Design review of a minibinder for a Nanoarchaeota AsnC/Lrp ligand-binding domain

The target is a transcription regulator AsnC/Lrp ligand binding domain-containing protein from Nanoarchaeota, with the sequence: MIEAYILVNVKPGKEKDLVENLTKEIGNSLISADIVYGEYDVILKVRIESFNELRNTVVEKIRKLDYVERTITLIVAS

The 68-residue starting binder is: GKSFRDMSLDEARRFVERARRAFGGELRVAPGPPIVPPDWLSVEIVPDDPNERVLVPMPAELARAVAQ

The two are predicted to dock like this:
Amino acid sequence: MIEAYILVNVKPGKEKDLVENLTKEIGNSLISADIVYGEYDVILKVRIESFNELRNTVVEKIRKLDYVERTITLIVAS
Amino acid sequence: GKSFRDMSLDEARRFVERARRAFGGELRVAPGPPIVPPDWLSVEIVPDDPNERVLVPMPAELARAVAQ
């Protein structure tokens, strides 16, 4: 299993839309999603089986949303 | 545990190379995110899109060696 945090900036007012979309799209792989104040808008924690799955089923789905502006993926060793 | 503190250089290189293959791009050293321990840096996998960053935080000496 691989754990990662994904820090996301979205267009103003789209924070809840991101959380709802990802809850539907990746289900059990989404461990937590928090709307925050500061440099980033949403912090996601995911647990998935491979780096290919992380890239293709999580990060790329996030980045394809038209209201997502930037992402930072932090890969943790666990 | 599988902390980077406990990984050899070879283990860290293999872990990062698996990530690099999946995300695509070159490696470089970058500052660690704010939530990591002191004396940590990131090995960054630099993708084609400037709006995406992919970071693997680890102890600074290990990061420098892996990204070399």
């Amino acid at each position: 299993m691989i754990e990662a945090y994904i820090l996301v900036n979205v267009k103003p007012g789209k924070e809840k839309d991101l959380v709802e979309n990802l809850t539907k799209e990746i289900g059990n792989s989404l461990i937590s999603a928090d709307i925050v104040y500061g440099e980033y808008d949403v912090i996601l924690k995911v647990r998935i089986e491979s780096f290919n799955e992380l890239r293709n089923t999580v990060v790329e789905k996030i980045r394809k949303l038209d209201y997502v502006e930037r992402t930072i993926t932090l890969i943790v060793a666990s | 545990g599988k902390s980077f503190r406990d990984m050899s250089l070879d283990e860290a290189r293999r872990f990062v190379e698996r990530a690099r293959r999946a995300f695509g791009g070159e490696l470089r050293v970058a500052p660690g995110p704010p939530i990591v321990p002191p004396d940590w840096l990131s090995v960054e996998i630099v993708p084609d899109d400037p709006n995406e960053r992919v970071l693997v935080p680890m102890p600074a000496e290990l990061a420098r060696a892996v990204a070399q």

All structures and outcomes here are computed predictions, and no binding has been measured.

The site has two adjoining parts. The binder's third strand pairs with the target's strand at Thr71, Thr73 and Ile75, while the binder's first helix lies against the target's Phe51, Asn52, Leu54, Arg55 and Val59. At one end of the strand pair, the binder's Asp49 and Glu52 form salt bridges with the target's Arg63. Each round mutates the incumbent, the top-ranked design at that point, and is judged against it.

Round 1. A22D lowers predicted affinity. The binder's Ala22, in the first helix, rests against the target's Phe51 and Asn52 and makes a backbone hydrogen bond to its Arg55. Aspartate keeps all of this and adds a hydrogen bond to the backbone of the target's Asn52. The cost of stripping water from a carboxylate beside an aromatic ring may outweigh that gain.

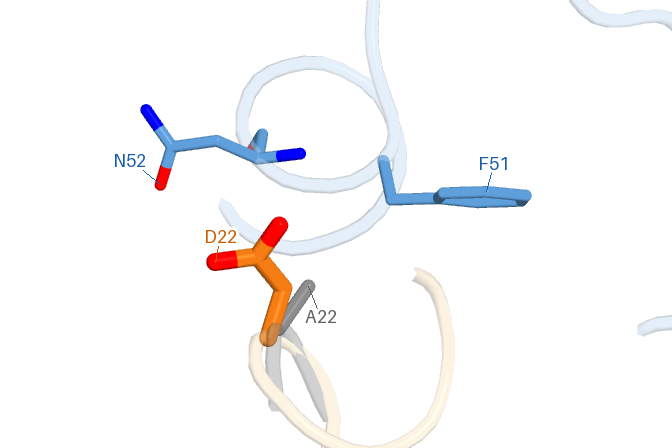
A22D beside the target's Phe51 and Asn52, with the old side chain gray, the new one orange and target residues blue. The close-ups each come from a single predicted structure, whose polar contacts are dashed; some don't hold up in repeat predictions, and the text doesn't count them.

Round 2. A19E+A22L+L55I ranks far worse, and the model cannot place the binder reliably. In the incumbent, both alanines face the target's Phe51, while Leu55 in the pairing strand touches the target's Ile72 and Leu74. Larger side chains could crowd the helix contact, but both parts of the interface change at once, so the cause is unresolved.

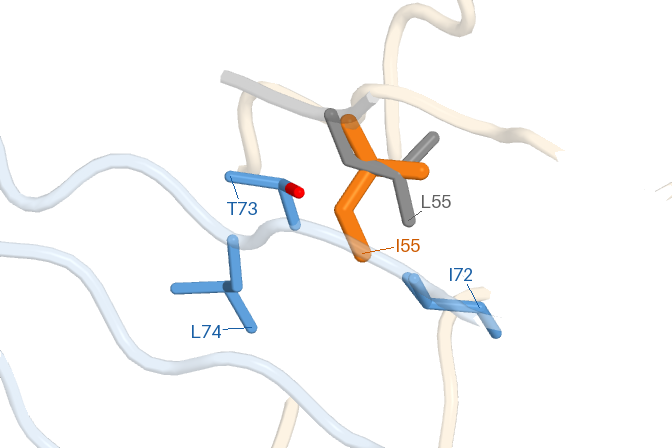
L55I with the target's Ile72, Thr73 and Leu74.

Round 3. With E52N+E61D, predicted affinity increases, and the variant becomes the incumbent. The binder's Glu52, in the pairing strand, bridges to the target's Arg63 but also lies near the like charge of its Glu60. Asparagine gives up both the bridge and the repulsion, stays against Arg63 and hydrogen bonds to the target's Thr71. The binder's Asn51 also gains a backbone hydrogen bond to that arginine. Position 61, in the second helix, has no lasting target contact, so position 52 is the likelier contributor, though it is not isolated.

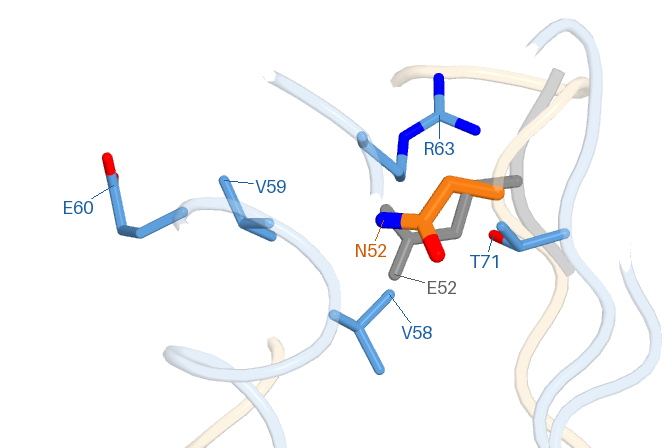
E52N with the target's Val58, Val59, Glu60, Arg63 and Thr71.

Round 4. N51D+N52E is predicted to destabilize the complex. Restoring glutamate at binder position 52 recovers the salt bridge to the target's Arg63 and loses the hydrogen bond to its Thr71. In the preceding loop, Asp51 keeps the backbone bonds of Asn51 but no longer leans on the target's Arg70. Although the target offers arginines here, this pair of acids does not pay off.

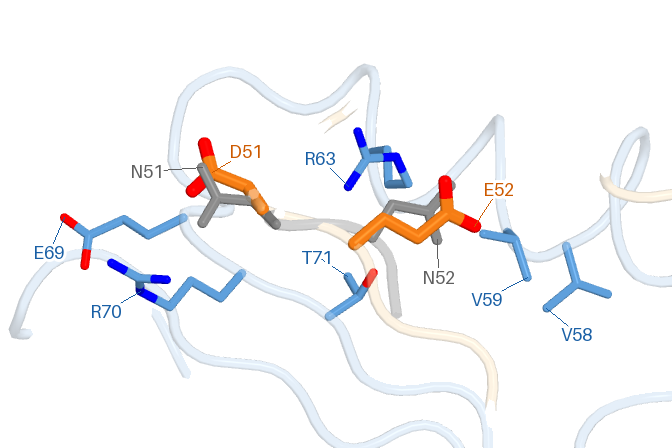
N51D+N52E with the target's Val58, Val59, Arg63, Glu69, Arg70 and Thr71.

Round 5. A19K alone is predicted to be strongly deleterious. The methyl group of the binder's Ala19 sits against the target's Phe51, and with lysine in its place no dependable bound model emerges. The likely explanation is that the helix approaches too closely to accommodate a long, charged side chain.

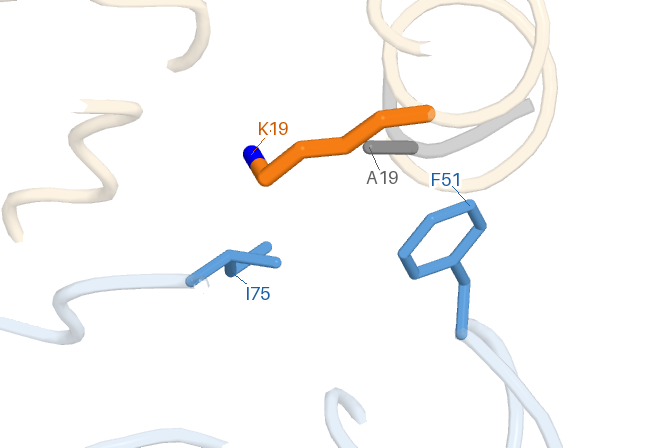
A19K with the target's Phe51 and Ile75.

Round 6. For R18K+A19L+R53K, predicted affinity is much lower. The binder's Lys18 still meets the target's Phe51, and Leu19 reaches both that ring and the target's Ile75. Lys53 preserves the strand pairing but puts its charge near the target's Arg70, and the binder's Asn52 loses its bond to the target's Thr71. Either repulsion or a helix displaced by the leucine could be responsible. The leucine's extra hydrophobic contact does not rescue the combination.

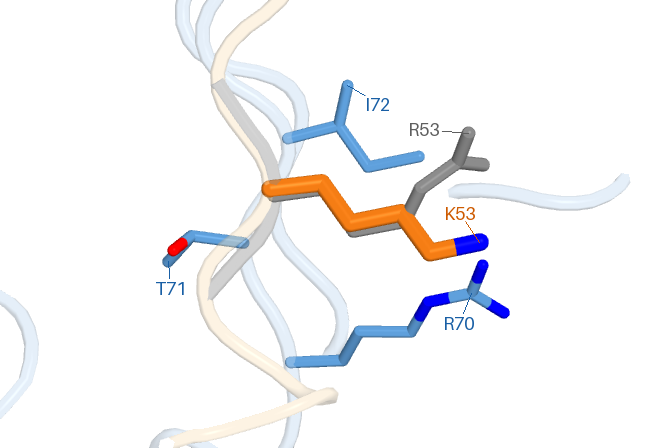
R53K with the target's Arg70, Thr71 and Ile72.

Round 7. K2Y+A19Q+P57K ranks far below the incumbent, leaving the binding mode uncertain. Before mutation, the binder's Lys2 only grazes the target's Ala77 and Ser78, and Pro57 only grazes its Ile75. Given round 5, enlarging the binder's Ala19 against the target's Phe51 is the leading suspect, although the other mutations may contribute.

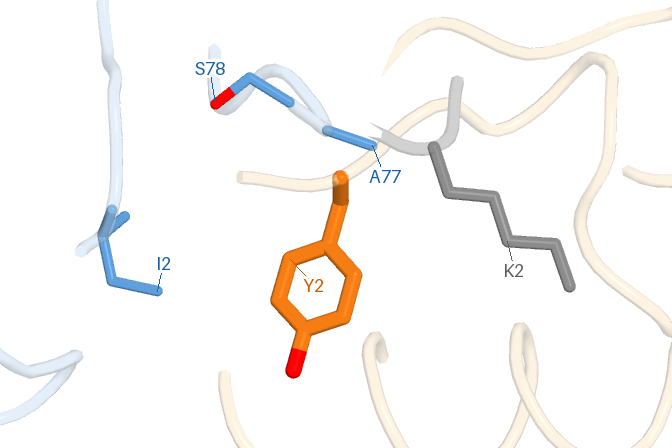
K2Y, laid onto the earlier design's pose, with the target's Ile2, Ala77 and Ser78.

Round 8. V56I is predicted to be neutral, so the incumbent stands. Valine and isoleucine are both β-branched and suit the binder's pairing strand, and both contact the target's Ile75. The added carbon finds no new partner, while the binder's Arg53 loses contact with the target's Ile72.

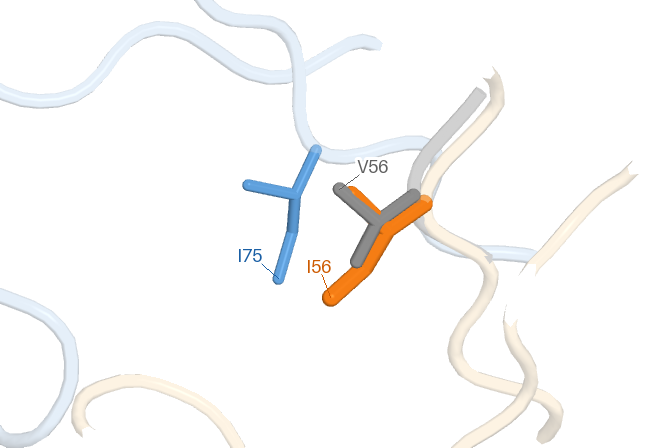
V56I with the target's Ile75.

Round 9. A19Y+F23W+R53I sharply decreases predicted affinity, and the docking becomes unreliable. The mutations enlarge the binder's Ala19, at the target's Phe51, and Phe23, at the target's Leu54 and Arg55. They also replace Arg53, whose backbone pairs with the target's Thr71 and Thr73. Adjacent helical turns probably lack room for such large rings, but the effects cannot be separated.

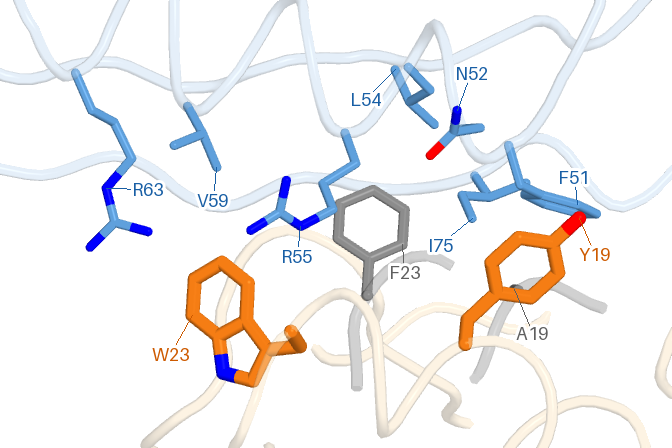
F23W+A19Y with the target's Phe51, Asn52, Leu54, Arg55, Val59, Arg63 and Ile75.

Round 10. F23Y+N52L is predicted to destabilize the complex greatly, and yields no trustworthy bound structure. Tyrosine adds a hydroxyl to the binder ring that lies against the target's Leu54 and Arg55, where it may be buried without a partner. Leucine puts a nonpolar group beside the target's Arg63 and cannot make the side-chain hydrogen bond to its Thr71. Either mutation could account for the result.

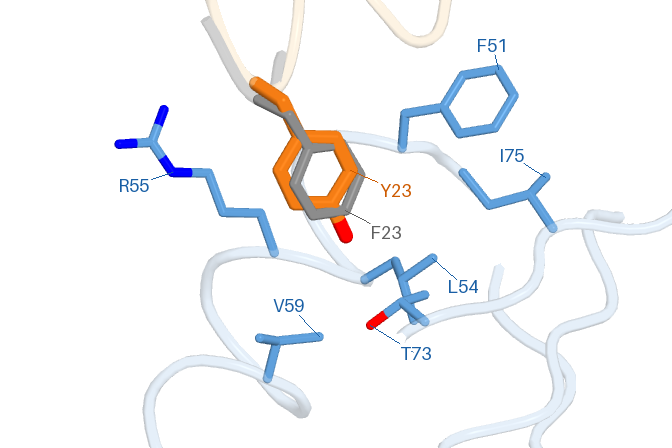
F23Y with the target's Phe51, Leu54, Arg55, Val59, Thr73 and Ile75.

Round 11. F15L+R18N ranks worse. Both binder helix positions still touch the target's Phe51, but Leu15 falls short of the target's Ile75, which the phenylalanine also reaches. The binder's Val54 loses Ile75 too. The smaller side chains plausibly leave this hydrophobic patch less well covered.

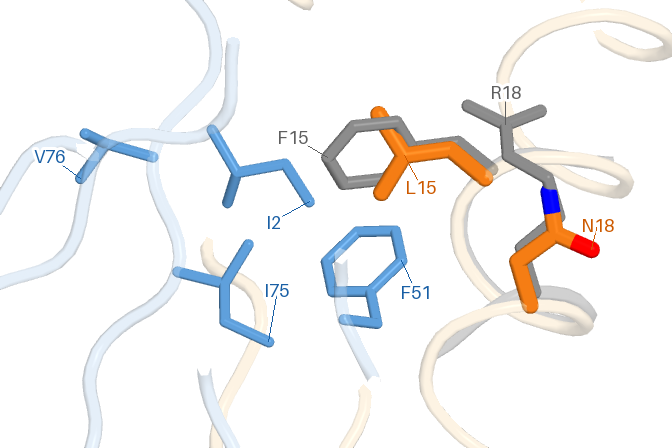
F15L+R18N with the target's Ile2, Phe51, Ile75 and Val76.

Round 12. P47V is predicted to be beneficial and joins E52N+E61D in the incumbent. Neither proline nor valine at this binder loop position holds a contact with the target. The binder even loses the bond from its Asn52 to the target's Thr71, and the contact from its Val54 to the target's Ile75, so neither appears essential. The contacts do not explain the gain, though removing proline may relax the loop leading into the pairing strand.

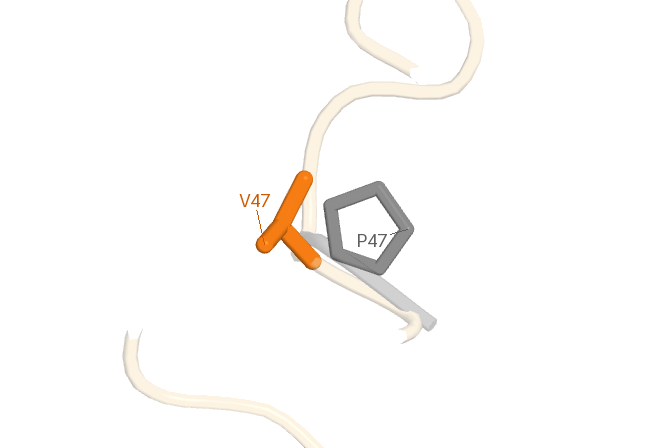
P47V, with no target residue near enough to be drawn.

Round 13. V56I, now on the background carrying Val47, leaves predicted affinity essentially unchanged. The binder's Ile56 meets the target's Ile75 just as valine does, and nothing else shifts. The position appears to tolerate either residue, and valine stays.

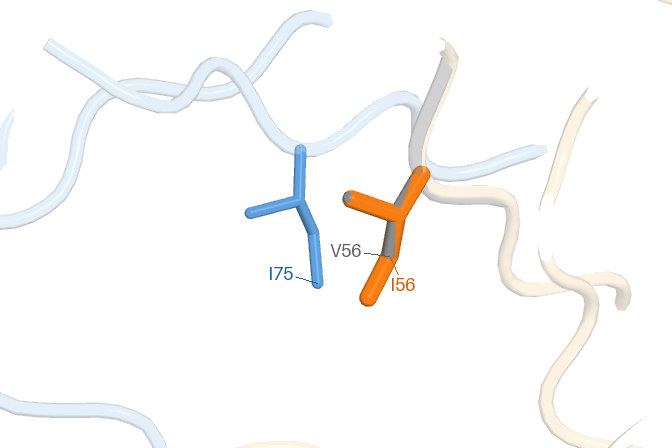
V56I beside the target's Ile75.

Round 14. A30V+P34K+P38D raises predicted affinity, and all three mutations pass into the incumbent. Position 30 is in the binder's first strand and the others are in the following loop, and none keeps steady contact with the target before or after. The neighboring Pro33, however, gains a contact with the target's Leu7. The loop may settle better against the target, but no single mutation can be credited.

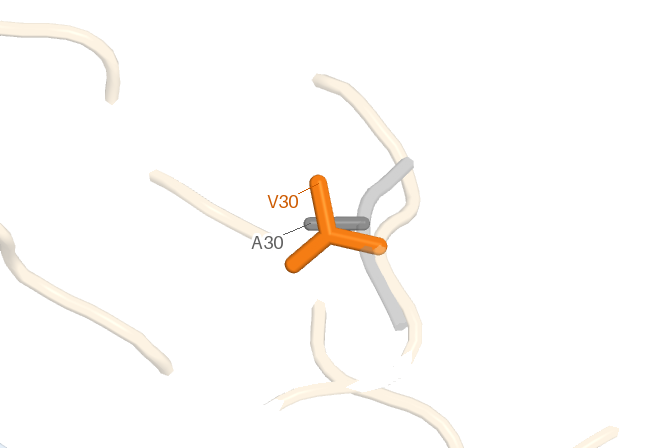
A30V, with no target residue close enough to show.

Round 15. N52D ranks about level with the incumbent and is not kept. Aspartate at this binder position stays against the target's Arg63 and adds a salt bridge to it, perhaps offset by the cost of desolvating the charges. Negative charge is therefore tolerated here. If glutamate is a liability in earlier rounds, its longer reach may be the reason.

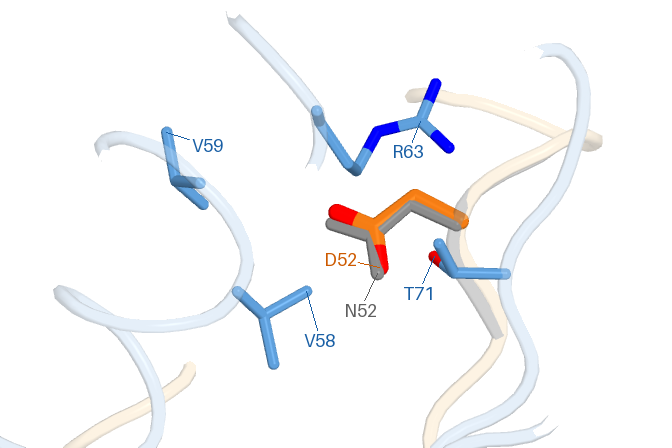
N52D with the target's Val58, Val59, Arg63 and Thr71.

Round 16. F15Y is predicted to be neutral, and the incumbent keeps phenylalanine. The binder's tyrosine retains the ring contacts with the target's Phe51, Ile75 and Ala77, and adds a hydrogen bond to the backbone of its Val76. That bond may merely replace one to water, which suggests that the ring does the useful work.

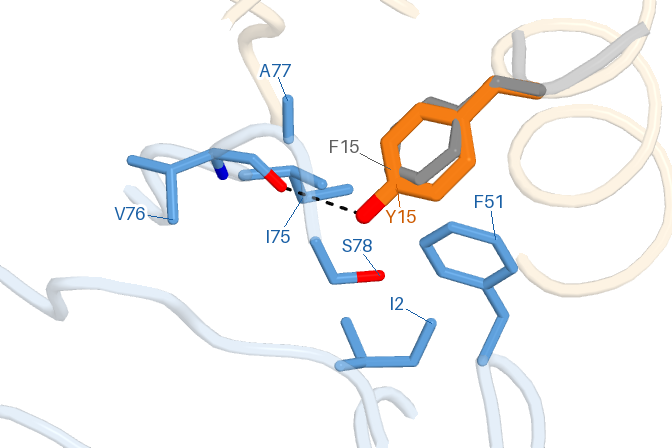
F15Y with the target's Ile2, Phe51, Ile75, Val76, Ala77 and Ser78.

Round 17. With I35P+N52D, predicted affinity decreases. The binder's Asp52 again bridges to the target's Arg63, and since N52D alone is neutral on this incumbent, suspicion falls on I35P. The binder's Ile35 lightly brushes the target's Leu7 and Leu74, whereas proline stays clear. The binder's Pro33 also loses the target's Leu7, and Leu55 loses its Ile72, as might happen if the proline reshapes the loop.

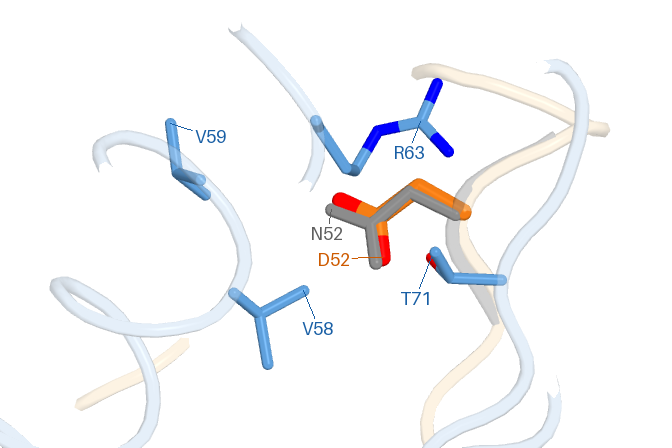
N52D near the target's Val58, Val59, Arg63 and Thr71.

Round 18. R18L+V54Q+L55T is predicted to be deleterious. The binder's Leu18 still touches the target's Phe51, and position 54 remains marginal to the interface. Thr55 keeps the strand pairing and adds a hydrogen bond to the backbone of the target's Thr73, but gives up contact with its Leu74. The binder's Pro33 also leaves the target's Leu7. Lost hydrophobic contact is a reasonable, though unisolated, explanation.

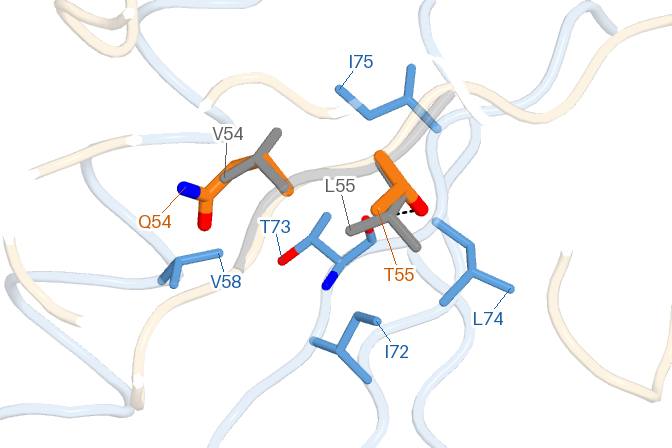
L55T+V54Q with the target's Val58, Ile72, Thr73, Leu74 and Ile75.

Round 19. F23P+N51G ranks below the incumbent. Proline at binder position 23 loses the ring's contacts with the target's Leu54 and Arg55, and may distort the helix, since Ala22 also comes away from the target's Phe51 and Asn52. The binder's Gly51 keeps its backbone bonds but has no side chain to meet the target's Arg70. New backbone bonds elsewhere do not make up the difference.

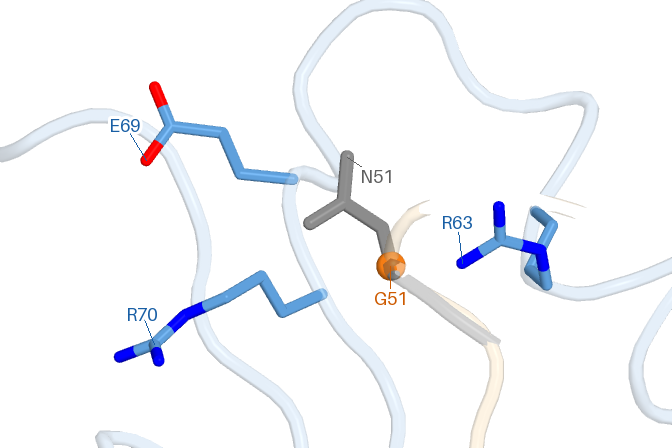
N51G with the target's Arg63, Glu69 and Arg70.

The best design overall is the incumbent from round 14, carrying A30V+P34K+P38D+P47V+E52N+E61D. It ranks far better than the start, and its interface is predicted with confidence. Its sequence is: GKSFRDMSLDEARRFVERARRAFGGELRVVPGPKIVPDDWLSVEIVVDDPNNRVLVPMPADLARAVAQ

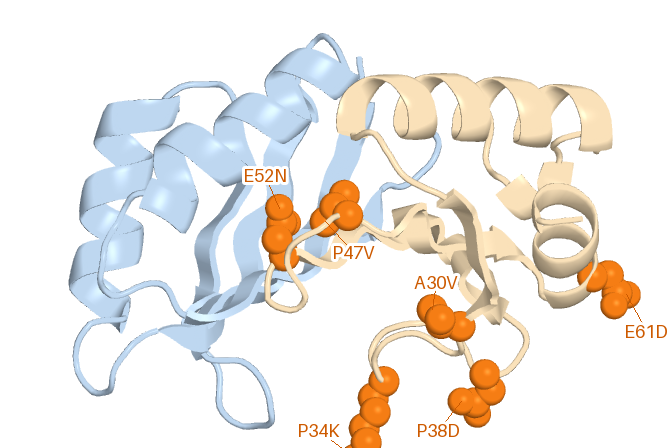
The final complex, with the target pale blue, the binder pale orange and the side chains that differ from the start as orange spheres.

For this target, the predictions favor a strand that pairs through binder positions 51, 53 and 55 with the target's Thr71, Thr73 and Ile75. They favor hydrophobic side chains alongside: leucine at 55 for the target's Ile72 and Leu74, and valine or isoleucine at 56 for its Ile75. Near the target's Arg63 and Arg70, the preferred binder keeps Asp49 and Asn51 and has a short polar residue, asparagine or aspartate, at 52.

On the binder's helix, the predictions favor an aromatic ring at 15, alanines at 19 and 22 against the target's Phe51, and phenylalanine at 23 against its Leu54 and Arg55. Enlarging Ala19 is the clearest thing to avoid, since every variant that does so ranks far worse, although only lysine is tested alone. Aspartate at 22 and, probably, proline at 35 are also disfavored. Added hydrogen bonds and salt bridges do not by themselves reliably raise predicted affinity, whereas mutations just outside the interface, including those around the loop that brings the binder's Pro33 against the target's Leu7, Tyr40 and Leu74, can.